The binder covers a surface formed by several strands and loops and the C-terminal helices of its target, a Uma2 family endonuclease from Chloroflexota. The binder is a helical miniprotein of 74 residues. All structures and binding outcomes here come from computational prediction, not measurement.

Target sequence: MKRLGKVYSGPYTLRAKAQGNAREPDIFAVMQNNPRQETGKEFIGAADVVVEVISDDSLFRDRVTKFDEYEAAGVREYRLIAPRPERQRADSYVLDADAGRYRPASLEADRIFRSTVLPGFWLDVDWLWQESPNVAEIYETIRRGN

Starting binder: MSKFFKEFRKEYEKKEDEASSFEELLEVLKDLQKELKKIYDDDDYKKLSPPEKIQFKILREINYALLQELEKKQ

Folding the sequences together gives this model.
Amino acid sequence: MKRLGKVYSGPYTLRAKAQGNAREPDIFAVMQNNPRQETGKEFIGAADVVVEVISDDSLFRDRVTKFDEYEAAGVREYRLIAPRPERQRADSYVLDADAGRYRPASLEADRIFRSTVLPGFWLDVDWLWQESPNVAEIYETIRRGN
Amino acid sequence: MSKFFKEFRKEYEKKEDEASSFEELLEVLKDLQKELKKIYDDDDYKKLSPPEKIQFKILREINYALLQELEKKQ
């Protein structure tokens, strides 16, 4: 049996390089064809997608370090989401394999982050900020044709 | 992330790993998606912080994407 990929969340540990730092990303995903080492305690290797949700601005410097670290390790997609009430922000980066550098991903219609790595994964950025579950459910139903 | 949500995720990760057929995996992912939709009405979801609510939404969307792609490959 083959699955397309697997999603992990904290406190599951990601070590993007074997001799590098162990991190606990909020979310990371690994596609089936990723050459990976899972030890039951951590994943060793570059994940395909990493998502970080910033809860405290005082940790911004750690985000810059992780950005460089994930870029160097070959993490294909890195998403940074800041739900701060005064300044909500969702930044997405896609690895340019030829350059070895992250490039900012653009939004479709100023709202849609569409994954280049996880087929069918996309986010409506405005939906991310909705507090009410009922409003989010109704919006999602309309968006999906139900 | 709340204790409820962590235990919930761990249970489904185990079910995914234990699935022995394509059909079993599809049913596990469908059940997960149904439970993720119900969490919106749950008191535990309402107690989550804004960052935790966003993390839950993203996990749900990733699982939905993986389920849809798996169904297309049938």
């Amino acid at each position: 049996m083959k699955r397309l990929g697997k999603v992990y969340s904290g406190p599951y540990t990601l070590r993007a390089k074997a001799q590098g730092n162990a991190r606990e990303p909020d979310i990371f995903a690994v596609m089936q064809n990723n050459p990976r080492q899972e030890t039951g305690k951590e994943f060793i290797g570059a994940a395909d997608v990493v998502v970080e949700v910033i809860s405290d601005d005082s940790l911004f410097r750690d985000r810059v370090t992780k950005f460089d670290e994930y870029e160097a390790a070959g993490v294909r997609e890195y998403r940074l989401i800041a739900p701060r009430p005064e300044r909500q922000r969702a930044d997405s980066y896609v690895l340019d394999a030829d350059a070895g550098r992250y490039r900012p991903a653009s939004l479709e219609a100023d709202r849609i982050f569409r994954s280049t790595v996880l087929p069918g994964f996309w986010l409506d950025v405005d939906w991310l900020w909705q507090e009410s579950p009922n409003v989010a459910e109704i919006y999602e139903t309309i968006r999906r044709g139900n | 992330m709340s204790k409820f949500f962590k235990e919930f995720r761990k249970e489904y990760e185990k079910k995914e790993d234990e699935a022995s057929s394509f059909e079993e995996l599809l049913e596990v992912l469908k059940d997960l998606q149904k439970e993720l939709k119900k969490i919106y009405d749950d008191d535990d979801y309402k107690k989550l912080s804004p960052p935790e609510k966003i993390q839950f939404k993203i996990l749900r969307e990733i699982n939905y994407a993986l389920l849809q792609e798996l169904e297309k490959k049938q």

Each mutant is made from, and compared with, the best design so far, called the template.

## Mutant 1

Binder Ala19, in a loop, rests against target Met1. What does A19L do?

It underperforms in silico, and no reliable binding pose emerges. The loop may lack room for a larger side chain.

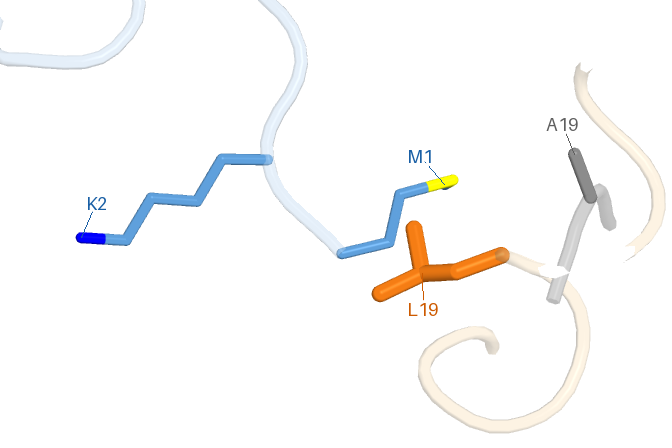
A19L overlaid on the template's pose near target Met1 and Lys2, with the old side chain gray, the new one orange and target residues blue. Here and below, any dashes link polar atoms that lie close in one sampled model; the description keeps to bonds found in a majority of the models.

## Mutant 2

Binder Tyr45 in helix 3 has no lasting target contact, while Ala65 in helix 4 lies against target Gly120 and Phe121. How does Y45L+A65H fare?

This is a poorer predicted binder, with an uncertain placement. Histidine may crowd a snug site, but the two substitutions cannot be judged separately.

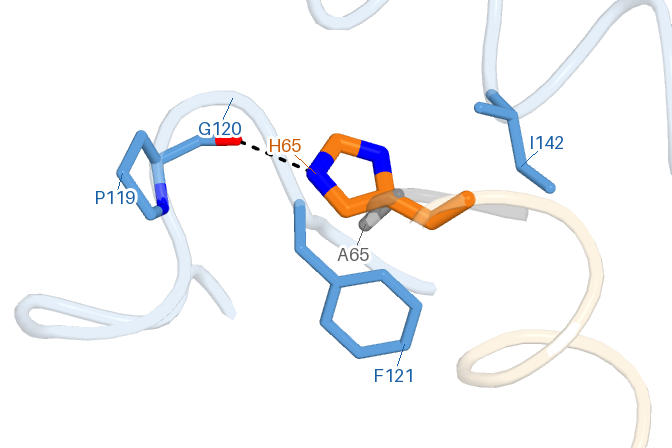
A65H beside target Pro119, Gly120, Phe121 and Ile142.

## Mutant 3

Binder Glu61 in helix 4 touches target Phe121, Leu123 and Trp127, and forms a salt bridge with Arg143 while sitting near the like-charged Glu140. What follows from E61L?

Predicted binding is about unchanged. Leucine keeps only the Phe121 contact. Relief from charge repulsion may offset the lost salt bridge and packing.

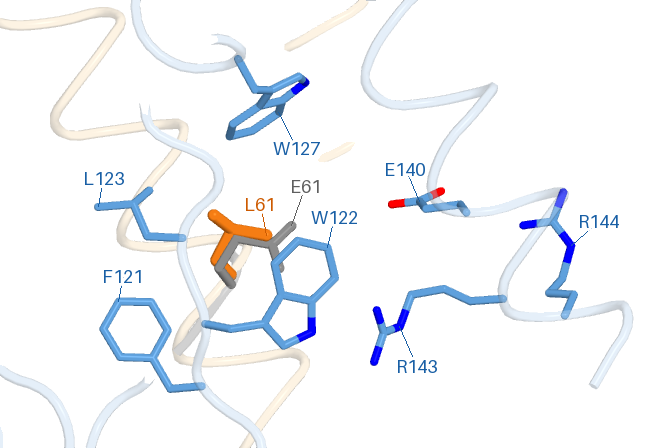
E61L among target Phe121, Leu123, Trp127, Glu140 and Arg143.

## Mutant 4

Binder Asp17 in helix 1 forms salt bridges with target Arg3 and Lys6. What happens with D17Y?

The result is a predicted loss, and the binder finds no dependable pose. Neutral tyrosine cannot replace those charge pairs, which probably help hold this template in place.

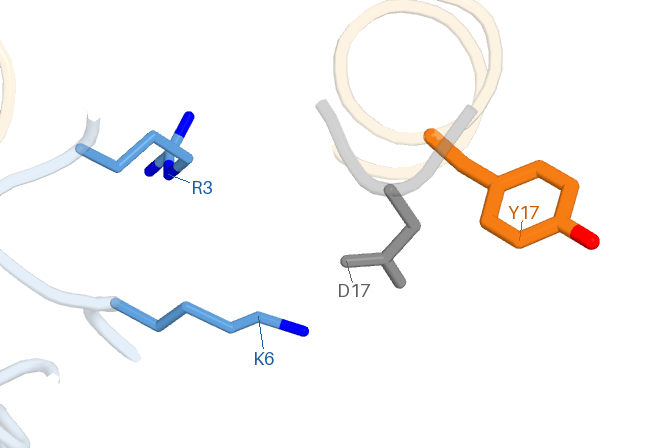
D17Y near target Arg3 and Lys6.

## Mutant 5

Binder Ile54 in helix 4 nestles among target Val53, Ile81, Pro83, Leu128 and Trp129. How does I54T compare?

It underperforms in silico, leaving the docking uncertain. Threonine is smaller and more polar, so it probably fills this hydrophobic pocket poorly.

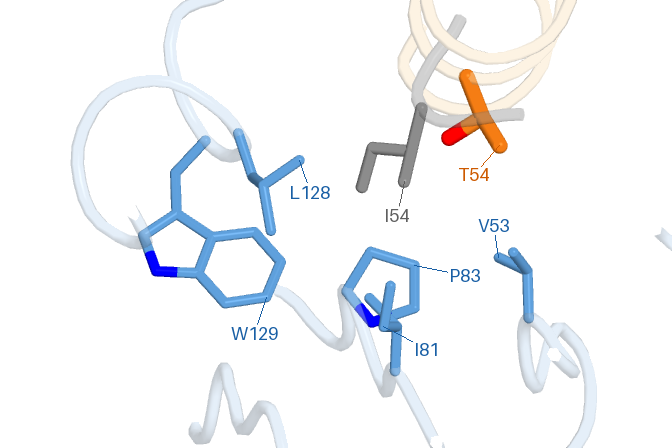
I54T overlaid on the template's pose amid target Val53, Ile81, Pro83, Leu128 and Trp129.

## Mutant 6

Binder Leu32 in helix 2 makes no persistent contact with the target. What is the effect of L32A?

The mutant performs about like the template in silico. Alanine also stays off the target, although binder Ile58 loses touch with target Ile81. Position 32 seems to matter little to this interface.

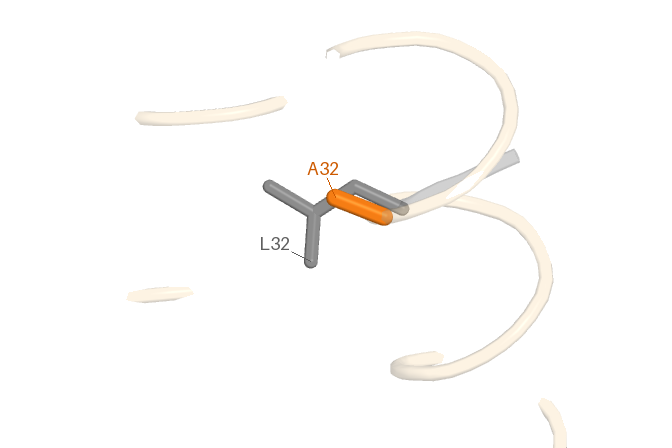
L32A, with no target residue close enough to draw.

## Mutant 7

Binder Ile58 in helix 4 contacts target Ile27, Val51, Ile81, Leu123 and Leu128. Where does I58R lead?

It gives a poorer predicted binder that cannot be placed reliably. Burying a long, charged side chain among hydrophobic residues is likely to be costly.

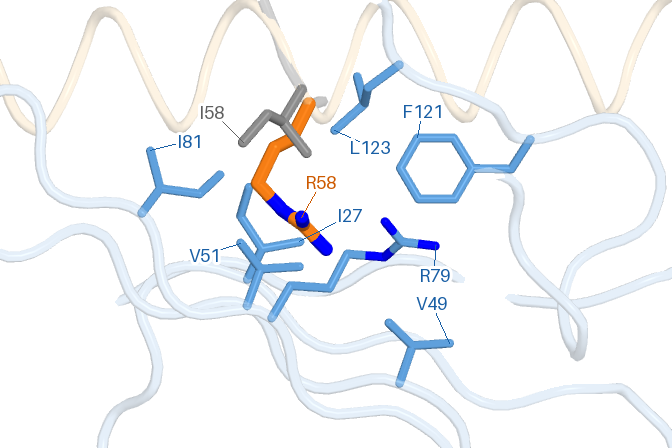
I58R overlaid on the template's pose near target Ile27, Val51, Ile81 and Leu123.

## Mutant 8

Binder Glu16 in helix 1 holds target Arg3 through a salt bridge and a hydrogen bond from its own backbone. What does E16Q change?

The mutant outperforms in silico and becomes the template. The pose shifts: Gln16 lies against target Lys6 and Tyr8 and hydrogen-bonds to the Val7 backbone. Binder Asp17 gives up its salt bridges, while binder Glu13 gains hydrogen bonds to target Ser9. Removing the charge may free helix 1 to settle along this strand.

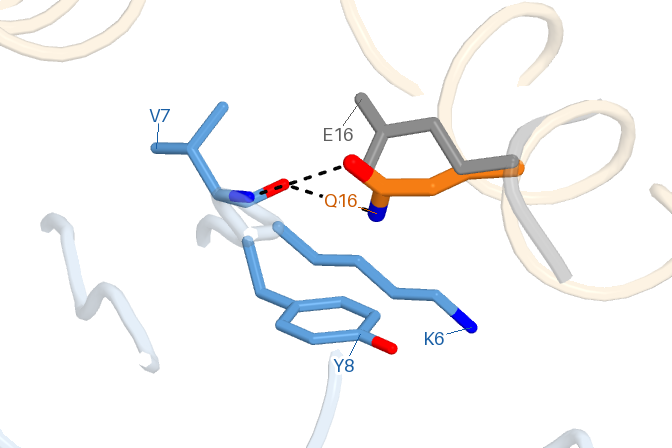
E16Q beside target Lys6, Val7 and Tyr8, with the old binder overlaid on the new pose.

## Mutant 9

Binder Ser21, a loop residue, has no stable target contact. How does S21V turn out?

It brings a large predicted loss, with no trustworthy pose. Contacts do not explain this. Serine often caps the start of a helix, so valine might unsettle the binder's own helix 2.

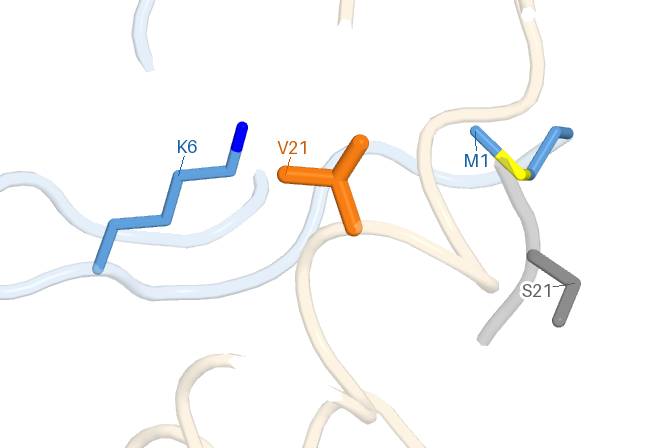
S21V overlaid on the template's pose near target Met1 and Lys6.

## Mutant 10

Binder Pro51 in helix 4 leans on target Pro83. What comes of P51K?

This is a better predicted binder, and it takes over as the template. Lys51 forms a salt bridge with target Asp26 and touches Val53, while binder Gln55 gains a hydrogen bond to the Asp26 backbone. Lysine plausibly suits a site that offers an acid beside a hydrophobic patch.

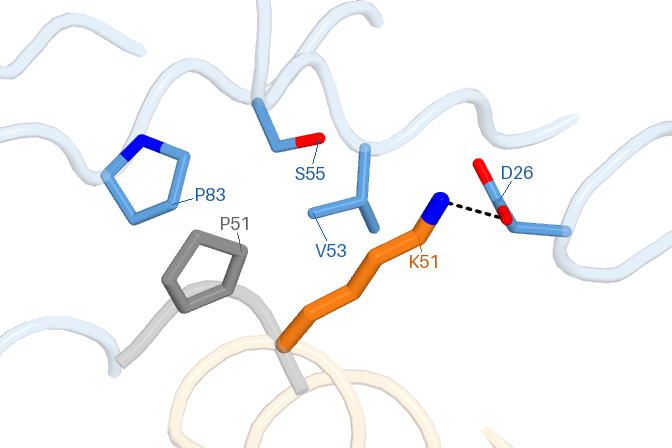
P51K among target Asp26, Val53, Ser55 and Pro83.

## Mutant 11

Binder Lys6 in helix 1 rests on target Pro11. What does K6R do?

It underperforms by a wide margin in silico. Arg6 makes no lasting target contact, and binder Asp17 and Leu29 lose theirs with target Gly40 and Leu4. Arginine's broad tip may fit less well here, though the contacts hardly explain so large a drop.

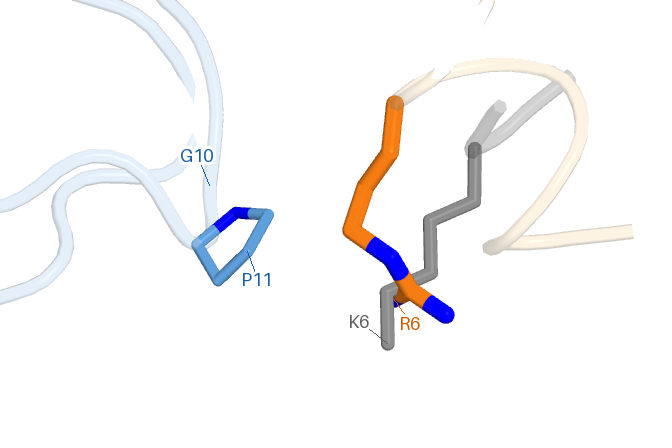
K6R near target Gly10 and Pro11.

## Mutant 12

Binder Gln55 in helix 4 hydrogen-bonds to the backbone of target Asp26. How does Q55Y perform?

The predicted loss is large. Tyr55 touches target Ile27 and hydrogen-bonds to Ser9, but the Asp26 bond disappears. Binder Arg9 loses its own bond to Ser9, and binder Lys6 and Glu13 lose contacts too, suggesting that the ring intrudes on helix 1's binding site.

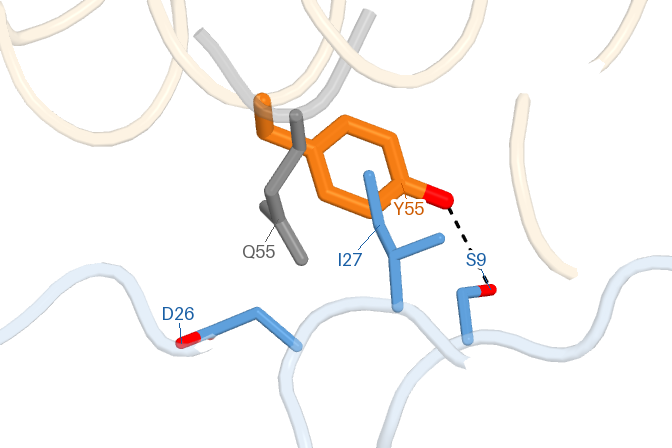
Q55Y beside target Ser9, Asp26 and Ile27.

## Mutant 13

Binder Lys51 pairs with target Asp26 and touches Val53. What happens with K51Q?

The mutant is a poorer predicted binder. Gln51 keeps the Val53 contact and reaches target Ser55, but cannot form the salt bridge. As with proline, the missing positive charge is the likely shortcoming.

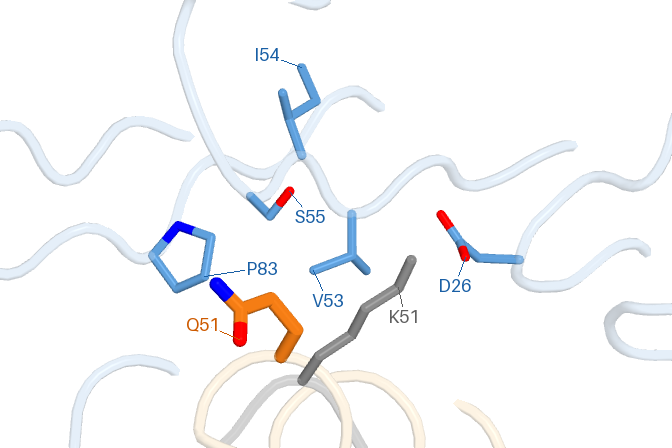
K51Q among target Asp26, Val53 and Ser55.

## Mutant 14

Binder Gln16 hydrogen-bonds with target Lys6 and Val7. Binder Glu61 touches target Phe121, sits near Glu140 and now pairs with Arg144. What is the outcome of Q16Y+E61F?

The pair underperforms in silico. The pose moves, with Tyr16 bonding to the target's Gly5 backbone and Phe61 meeting target Trp127, Ile138 and Tyr139. Binder Glu13 loses its hydrogen bonds to target Ser9, which may outweigh the new packing. Neither substitution can be blamed alone.

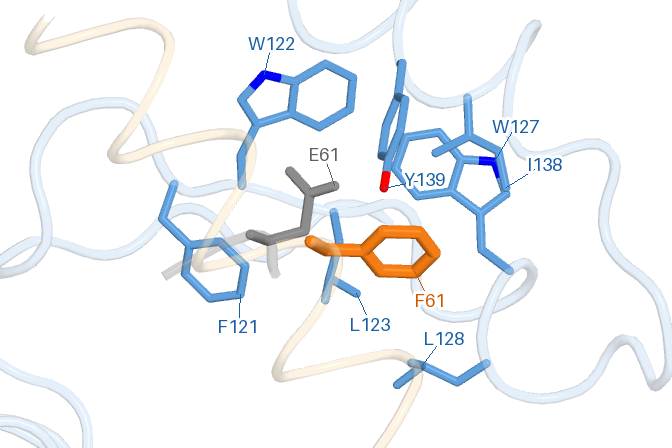
E61F near target Phe121, Trp127, Ile138 and Tyr139.

## Mutant 15

Binder Leu66 in helix 4 sits against target Gly5, Lys6 and Leu118. How does L66F compare?

It is a far poorer predicted binder. Phe66 retains those neighbours and adds target Leu4, yet binder Glu13 lets go of target Tyr8 and Ser9. The larger ring may push the target's N-terminal segment out of alignment with helix 1.

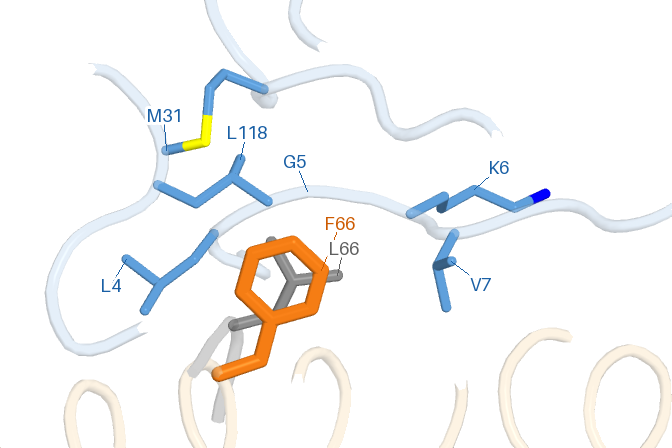
L66F among target Leu4, Gly5, Lys6 and Leu118.

## Mutant 16

Binder Arg60 in helix 4 paired with target Glu140 at the start, but has no consistent partner in this template. What does R60Y bring?

A predicted gain makes this mutant the template. Tyr60 meets target Val135, and binder Lys57 and Tyr45 gain hydrogen bonds to the backbones of target Leu128 and Glu131. The ring probably covers a hydrophobic spot that arginine leaves unused.

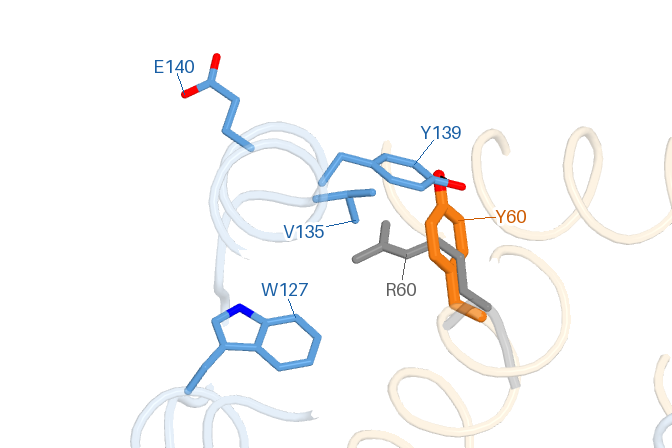
R60Y near target Trp127, Val135, Tyr139 and Glu140.

## Mutant 17

Binder Glu13 in helix 1 touches target Tyr8, Gly10 and Tyr12 and hydrogen-bonds to the Ser9 and Gly10 backbones. Binder Lys37 in helix 2 now lacks a regular target contact. How does E13N+K37D fare?

It outperforms in silico and is carried forward. Asn13 stays against both tyrosines and bonds to the backbones of target Ser9 and Pro11, while Asp37 only grazes target Tyr139. A short, neutral amide may suit this exposed backbone, but either substitution could account for the gain.

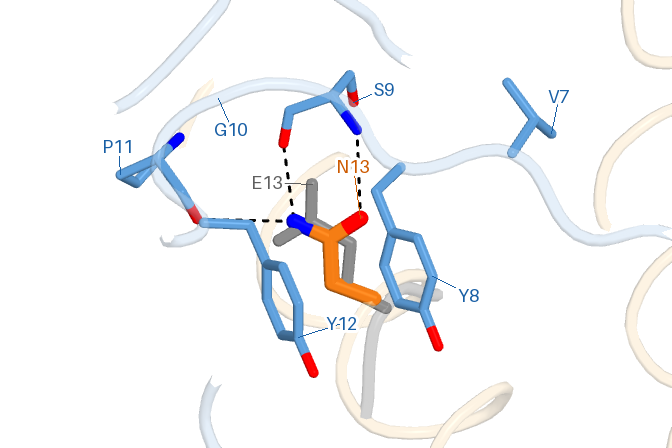
E13N beside target Tyr8, Ser9, Gly10, Pro11 and Tyr12.

## What the target wants

The best design carries E13N+E16Q+K37D+P51K+R60Y. It is a far better predicted binder than the starting design, and its interface is modelled with confidence.

Final binder: MSKFFKEFRKEYNKKQDEASSFEELLEVLKDLQKELDKIYDDDDYKKLSPKEKIQFKILYEINYALLQELEKKQ

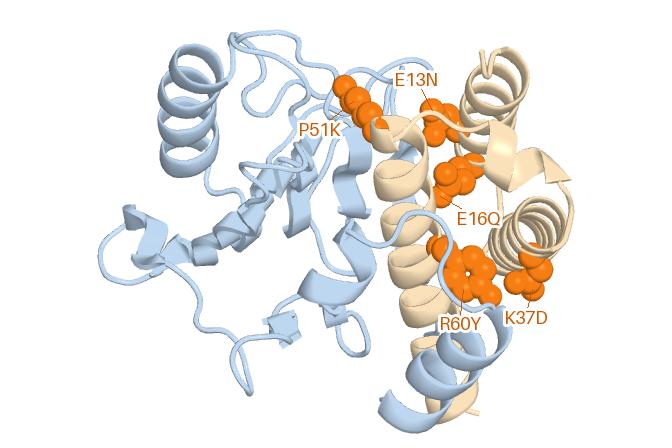
The final complex, with the target pale blue, the binder pale orange and side chains that differ from the start as orange spheres.

The predictions favor a hydrophobic centre on binder helix 4, with Ile54 and Ile58 filling the patch around target Ile27, Val51, Val53 and Ile81. Binder Ile62, Ala65 and Leu66 extend this face toward target Val7, Leu118 and Phe121. At its edges, they favor a positive charge at binder position 51 for target Asp26, glutamine at 55 for the Asp26 backbone, and tyrosine at 60 near the target's C-terminal helices. Binder Lys57, never varied, bonds to the backbone around target Trp127.

Along target Lys6 to Tyr12, the predictions favor neutral hydrogen-bonding groups on helix 1: glutamine at 16 and, less certainly, asparagine at 13. Lysine is preferred to arginine at binder position 6.

The computed results argue against threonine at binder position 54, arginine at 58, aromatic rings at 55 and 66, and, in the starting pose, tyrosine at 17. They also discourage larger hydrophobic side chains at loop positions 19 and 21. An added contact is not enough for a predicted gain when it comes at the expense of helix 1's hold on the target.